# Mutating a nanobody against a nuclear transport factor 2 family protein

A lone tryptophan, set in a helix, stands out among the leucines, threonines and alanines at one site on this nuclear transport factor 2 family protein from Actinomycetes. A nanobody was mutated against that site, each design being built on the best so far, the incumbent. All structures were modelled, and all effects on binding were predicted from those models rather than measured.

Target sequence: MSESAESAEPAESAEAVGSKYAVAETCTRMAVHADRREWELLRGLFAEKVLLDYTSLTGGAPAQLTPQEIADAWSATLGGYDATQHLITNQLVETDGDRAVCTASFQATHRLATAHGTPLWTLGGDYRWELTRSGGRWLIHTVVMTATWGKGNQDLPVQAAARR

Starting nanobody: QVQLVESGGGLVQPRGSLRLSCAASGFTGGPLYMSWYRQAPGKEREMVSTINYFGDYTNYSDSVKGRFTISRDNAKNTVYLHMNSLKPEDTAVYYCNALSLLSNPWGQGTQVTVSS

Folding the sequences together gives this model.
Amino acid sequence: MSESAESAEPAESAEAVGSKYAVAETCTRMAVHADRREWELLRGLFAEKVLLDYTSLTGGAPAQLTPQEIADAWSATLGGYDATQHLITNQLVETDGDRAVCTASFQATHRLATAHGTPLWTLGGDYRWELTRSGGRWLIHTVVMTATWGKGNQDLPVQAAARR
Amino acid sequence: QVQLVESGGGLVQPRGSLRLSCAASGFTGGPLYMSWYRQAPGKEREMVSTINYFGDYTNYSDSVKGRFTISRDNAKNTVYLHMNSLKPEDTAVYYCNALSLLSNPWGQGTQVTVSS
């Protein structure tokens, strides 16, 4: 290994660049599949057990869930809206062998046309994903969502869920 | 297992006060939203009040604004409905509802009766 480039990091290999792309795509697909209600495809992104940390909204401790439990929970909570759109931006990926971390910013907008009040609610914040490569695929085993702001009709989640 | 248990209902005279409690158990964290609903005989269930986890958002139906206050103690996973200036039309079974990331359960309800 050359030390002559004291201010430069080693150039990334094509394999390293490819891995970062695959990690970022996998994390983005979590949002895409949830918004498209593609629950089987969503389950395929996860390891057998997933640590889901939404404690910025709920307090308490993170939940350990299977992919099926995640899909069931999100289909119930997101399915009540006419539409949801999670925008994932500012992805930064670090890889170390068969392990990876992806961080990003998000804005998730929820629409319910029949709402009392305005029909939109947007939650914004950051995601952190931790992944392990297994069988040539990157699988998510940790999701940390940190909600930092919201805009619009904050009653919308209750209205979407509490149809009865 | 997730459960919601309401308490504090009872018989009260007009202009009286009551405090309802809803204790949540079995959640990993507190629910995102806790809500009170009520149902009077022969009527549909209606929203009374809602509070988010951190308590910086509250909502009230027009019929109770200024008379009822919702509050939340996250250390106890309990939501309260402080009911003042009660009227006969407030007579109903009051139900607690929680919206979490994993479930949206209801309690069994507690009866509030406002009568002379």

Numbering is sequential along each chain, without an antibody numbering scheme. Residues belong to the nanobody unless assigned to the target.

At the start, Leu32 in CDR1 and Tyr53 and Phe54 in CDR2 gathered around target residues Ser56 to Gly59. Tyr33, Asn52, Tyr57 and Leu99 met a second patch, from target Gln154 to Ala161. In CDR3, Leu101 lay against target Tyr54 and Thr58, and Leu102 against target Leu65.

## Phenylalanine in place of Tyr33, histidine in place of Tyr53

This design scored level with the starting nanobody, which remained the incumbent. Phe33 still packed against target Pro157 and Val158 but lacked the hydroxyl to hydrogen-bond with the backbone of target Gln154, and Asn52 also lost its bond to that residue. His53 left target Leu57 but gained a hydrogen bond to the backbone of target Thr58. Gains and losses may have cancelled.

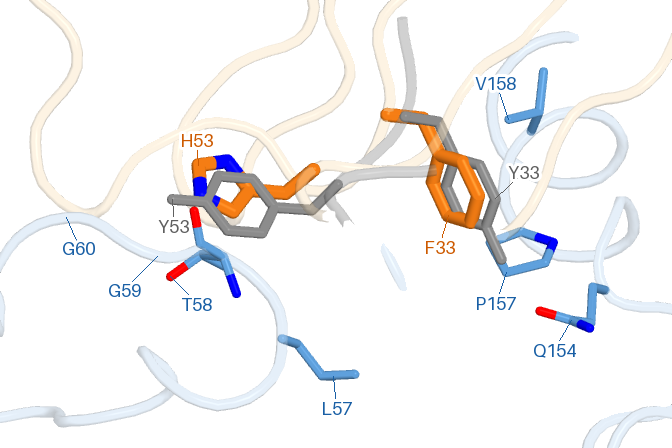
Phenylalanine in place of Tyr33 and histidine in place of Tyr53 near target Thr58, Gln154 and Pro157, with old side chains gray, new ones orange and target residues blue. Only one of the repeated predictions is pictured each time, with dashes for its possible hydrogen bonds; the text counts only contacts that most of the models share.

## Arginine in place of Leu32, lysine in place of Ser103

Predicted binding was essentially unchanged, and neither mutation was kept. Arg32 retained target Leu57 and exchanged target Thr58 for Pro157, its long aliphatic stem perhaps standing in for leucine. Position 103, in CDR3, made no lasting contact in either form.

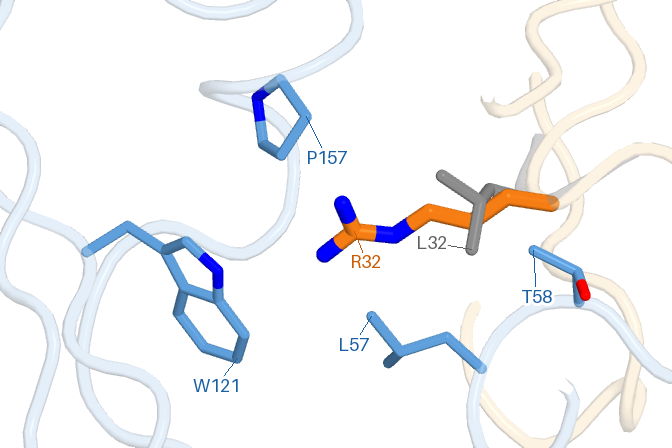
Arginine in place of Leu32, with target Leu57, Thr58 and Pro157.

## Phenylalanine in place of Ser35, methionine in place of Phe54

The pair was expected to reduce affinity sharply, and the model could not place the nanobody reliably. Ser35, in CDR1, had only grazed target Val158, while Phe54 had covered target Ser56 and Leu57. Crowding at 35 or loss of the flat ring at 54 could have been responsible.

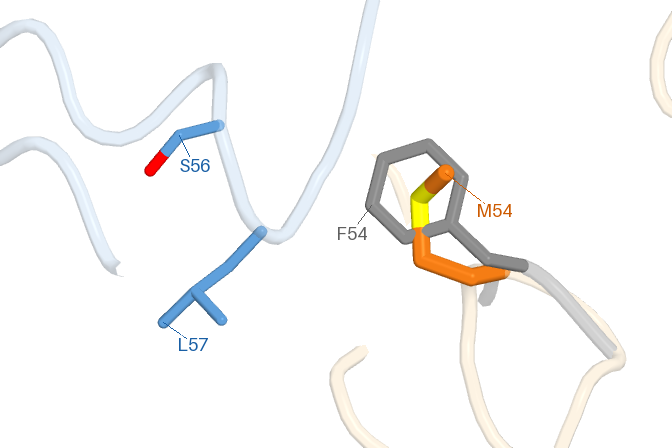
Methionine in place of Phe54, laid onto the earlier pose beside target Ser56 and Leu57.

## Phenylalanine in place of Leu32, isoleucine in place of Tyr53

By the model, this design was far less likely to bind, and its orientation was uncertain. Both original side chains had rested on target Leu57 and Thr58, so the mutations reshaped one surface from two sides, adding a ring at 32 and removing one at 53.

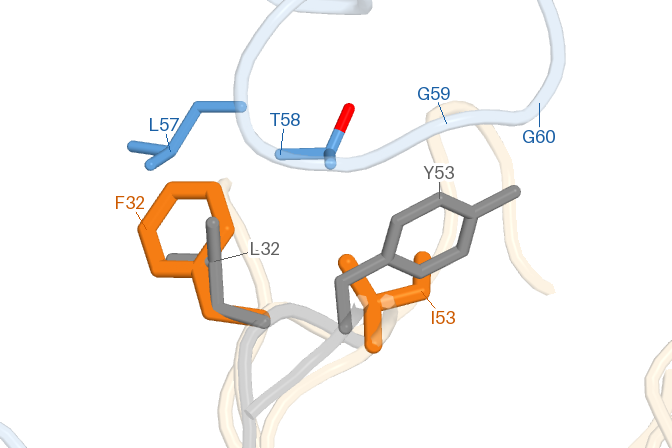
Phenylalanine in place of Leu32 and isoleucine in place of Tyr53, with target Leu57, Thr58 and Gly59.

## Phenylalanine in place of Leu32, histidine in place of Tyr53

This combination was predicted to improve binding and became the incumbent. Phe32 kept leucine's contacts and also reached target Pro157, bridging the two patches. His53 again hydrogen-bonded to the backbone of target Thr58, and Asn52 again lost its bond to target Gln154.

Only position 53 distinguished this design from the preceding one, so with Phe32 present, histidine was much preferred to isoleucine. A flat, polar ring probably suited the exposed target backbone better than a branched hydrocarbon.

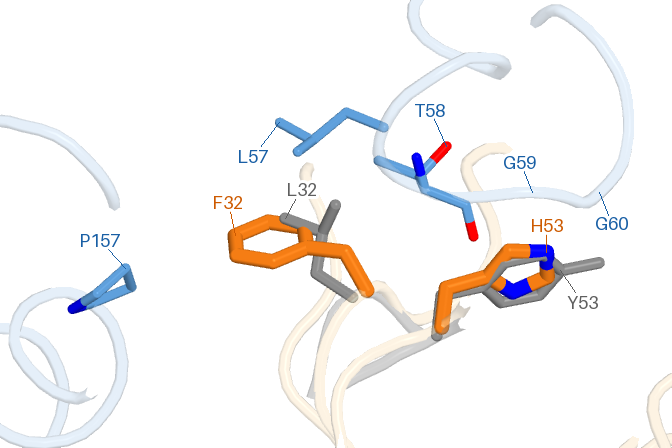
Phenylalanine in place of Leu32 and histidine in place of Tyr53, with target Leu57, Thr58, Gly59 and Pro157.

## Arginine in place of Gly29, histidine in place of Asn104

These mutations scored far below the new incumbent and gave no dependable complex. Gly29, in CDR1, had skimmed target Thr58, Gly59 and Ala61, and Asn104, in CDR3, had brushed target Ala161. Such light contacts did not explain the loss, though arginine may have lacked room.

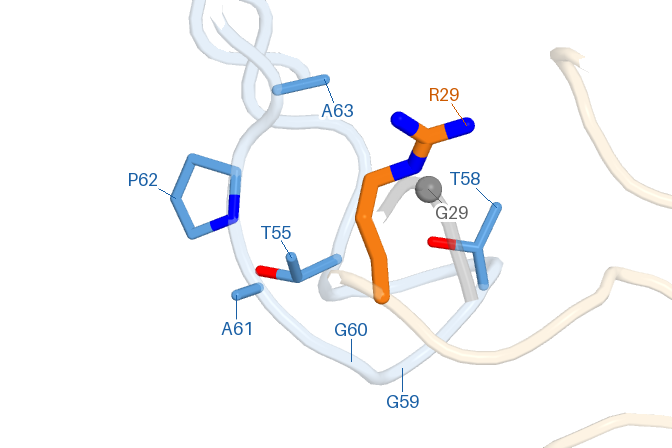
Arginine in place of Gly29, laid onto the earlier pose near target Thr58, Gly59 and Ala61.

## Isoleucine in place of Thr28, asparagine in place of Tyr57

Binding was predicted to suffer greatly, and no clear arrangement emerged. Thr28, in CDR1, had lain at the margin, by target Ala61 to Ala63. Tyr57 had packed against target Gln154 and Asp155, so losing its broad ring seemed the likelier cause, although the mutations were not separated.

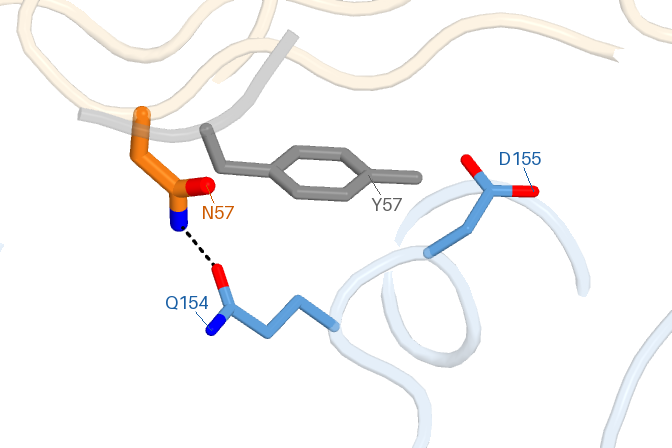
Asparagine in place of Tyr57, with target Gln154 and Asp155.

## Serine in place of Thr28, tryptophan in place of Phe54

The design scored below the incumbent. Ser28 retained only a faint contact with target Ala63. Trp54 hydrogen-bonded to the backbone of target Ser56 and reached target Gly59, but left target Leu57. The new bond may not have repaid the lost hydrophobic packing.

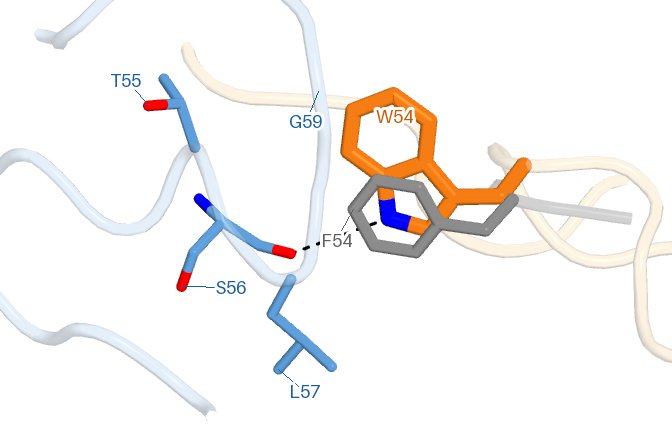
Tryptophan in place of Phe54, with target Ser56, Leu57 and Gly59.

## Phenylalanine in place of Tyr33, threonine in place of Leu99

Together these were expected to hurt badly, and the model found no convincing fit. Both original residues had packed against target Pro157, with Leu99 also covering target Ala161. Phe33 had been tolerated in the first design, which cast suspicion on threonine, a shorter and more polar partner for this nonpolar helical surface.

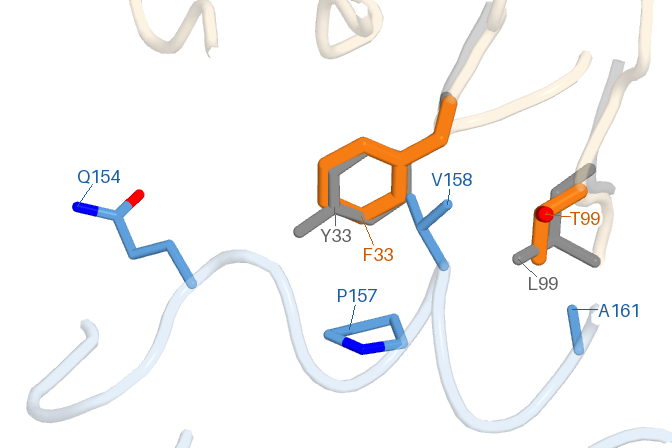
Phenylalanine in place of Tyr33 and threonine in place of Leu99, with target Gln154, Pro157, Val158 and Ala161.

## Isoleucine in place of Phe54, methionine in place of Leu99

The model judged this design much less likely to bind and left its placement unresolved. Both positions stayed hydrophobic, so shape may have mattered, either the ring against target Ser56 and Leu57 or leucine's fork against target Pro157 and Ala161.

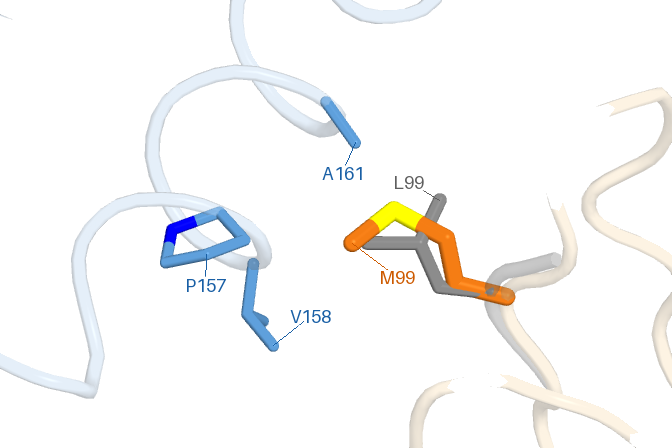
Methionine in place of Leu99, laid onto the earlier pose beside target Pro157, Val158 and Ala161.

## Isoleucine in place of Gly29, serine in place of Phe32

A large drop in affinity was predicted, with no trustworthy structure. Serine was presumably too small to span target Leu57, Thr58 and Pro157 as Phe32 had, while isoleucine added bulk where glycine had lain near the target.

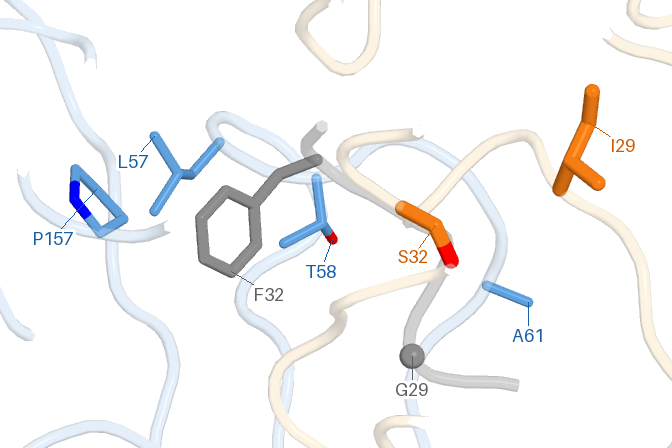
Isoleucine in place of Gly29 and serine in place of Phe32, with target Leu57, Thr58, Ala61 and Pro157.

## Lysine in place of Gly30, threonine in place of Pro31

This CDR1 pair scored far below the incumbent, again without a settled complex. Both original residues had only brushed target Thr58, with Gly30 also near target Gly59 and Gly60. Glycine permits backbone angles unfavorable to lysine, so the loop may have changed shape.

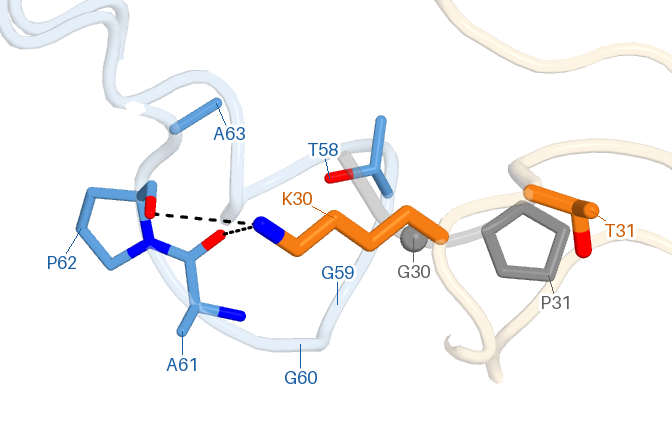
Lysine in place of Gly30 and threonine in place of Pro31, with target Thr58 to Ala63.

## Alanine in place of Gly29, isoleucine in place of Pro31

These mutations were expected to enhance affinity, and both passed into a new incumbent. Their own contacts were light: Ala29 now grazed target Ala63, and Ile31 added target Leu57 to proline's contact with target Thr58. Nearby, Phe32 gained packing against target Tyr54. The benefit may therefore have been indirect, with a reshaped loop seating the ring better.

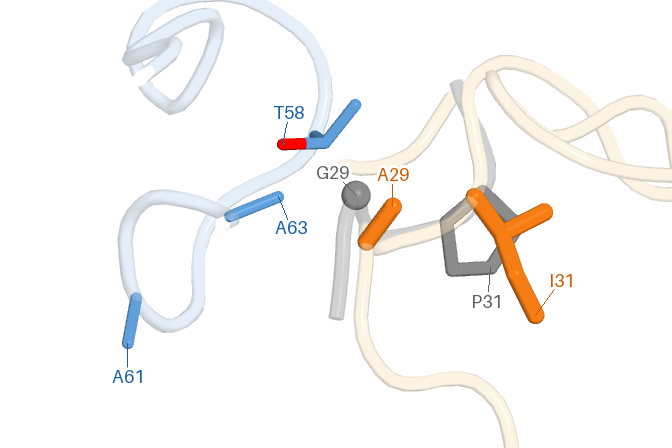
Alanine in place of Gly29 and isoleucine in place of Pro31, with target Thr58, Ala61 and Ala63.

## Lysine in place of Thr28, isoleucine in place of Asn59

The pair was predicted to impair binding. Lys28 brushed target Ala63, where threonine no longer made steady contact, and Ile59, in CDR2, packed against target Asp155, which asparagine had only skimmed. The added contact did not explain the decline.

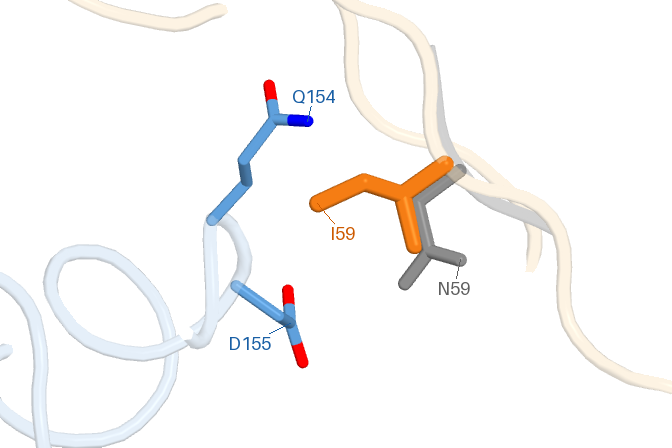
Isoleucine in place of Asn59, with target Gln154 and Asp155.

## Phenylalanine in place of Tyr33, methionine in place of Leu101

This design scored far below the incumbent. Phe33 packed against target Pro157 and Val158 just as tyrosine had. Leu101 by now rested on target Leu52, and methionine kept that contact while adding target Tyr54. The contacts left the loss unexplained, though the earlier tolerance of Phe33 pointed tentatively to the flexible methionine.

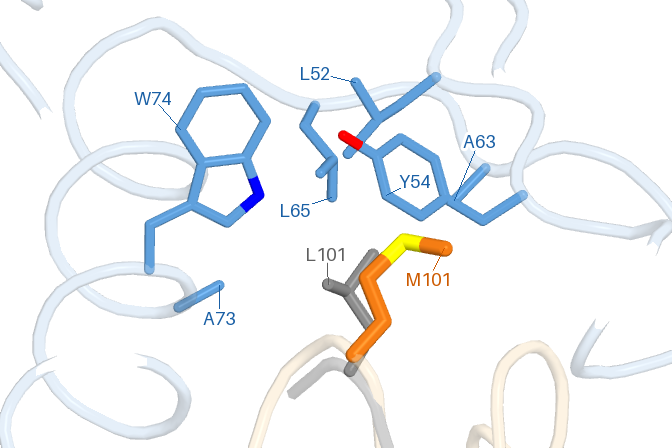
Methionine in place of Leu101, with target Leu52, Tyr54, Leu65 and Trp74.

## Methionine in place of Asn52, isoleucine in place of Asn59

These were expected neither to help nor to hurt, and the incumbent stood. Met52 packed against target Gln154 and Pro157, where asparagine had barely reached the former, and Ile59 again met target Asp155. Ile31 gained a backbone hydrogen bond to target Thr58, Thr50 reached target Val158, and His53 reached target Leu57. However, His53 lost its hydrogen bond, Phe32 left target Tyr54, and Phe54 left target Ser56, apparently offsetting the gains.

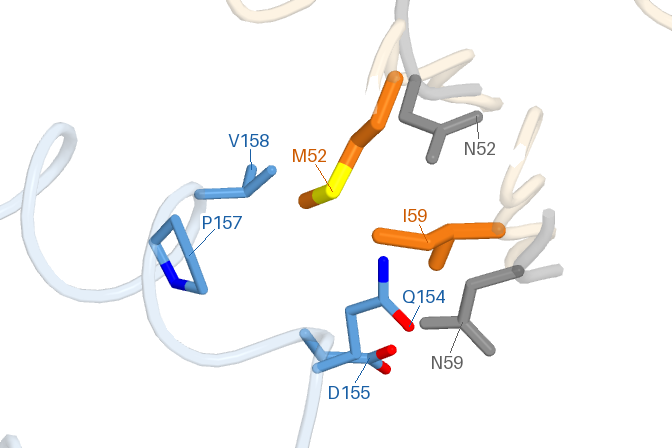
Methionine in place of Asn52 and isoleucine in place of Asn59, with target Gln154, Asp155, Pro157 and Val158.

## The resulting nanobody

The best design carried Ala29, Ile31, Phe32 and His53. It scored far above the start, with moderate confidence in its modelled interface.

Final sequence: QVQLVESGGGLVQPRGSLRLSCAASGFTAGIFYMSWYRQAPGKEREMVSTINHFGDYTNYSDSVKGRFTISRDNAKNTVYLHMNSLKPEDTAVYYCNALSLLSNPWGQGTQVTVSS

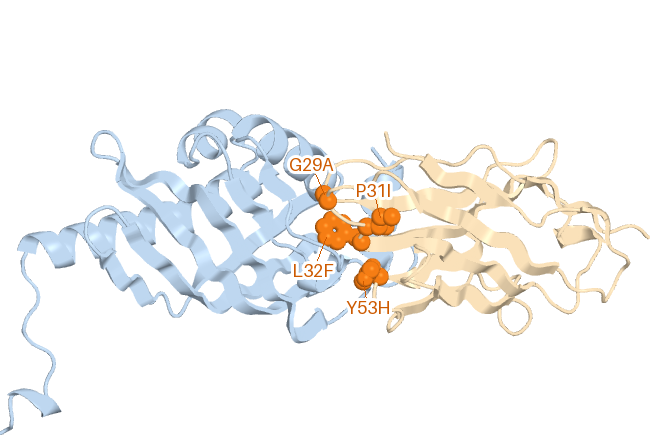
The final complex, with the target pale blue, the nanobody pale orange and the mutated side chains as orange spheres.

## What the target wants from a binder

The predictions favored three rings around target residues Tyr54 to Gly59: phenylalanine at 32 against target Tyr54, Leu57 and Thr58, histidine at 53 bonding to the backbone of target Thr58, and phenylalanine at 54 against target Ser56 and Leu57. In the CDR1 loop beside them, they favored alanine at 29 paired with isoleucine at 31, with Gly30 retained.

On the second patch, they favored an aromatic ring at 33 over target Pro157 and Val158, leucine at 99 over target Pro157 and Ala161, and tyrosine at 57, packing against target Gln154 and bonding to the backbone of target Asp155. Leu101 and the untested Leu102 supplied hydrophobic partners for target Leu52 and Leu65.

The predictions argued against isoleucine at 53 and, less certainly because mutations came in pairs, against bulk at 29, 30 or 35, small polar residues at 32 or 57, and replacing Phe54, Leu99 or Leu101. Extra contacts alone did not reliably improve predicted binding.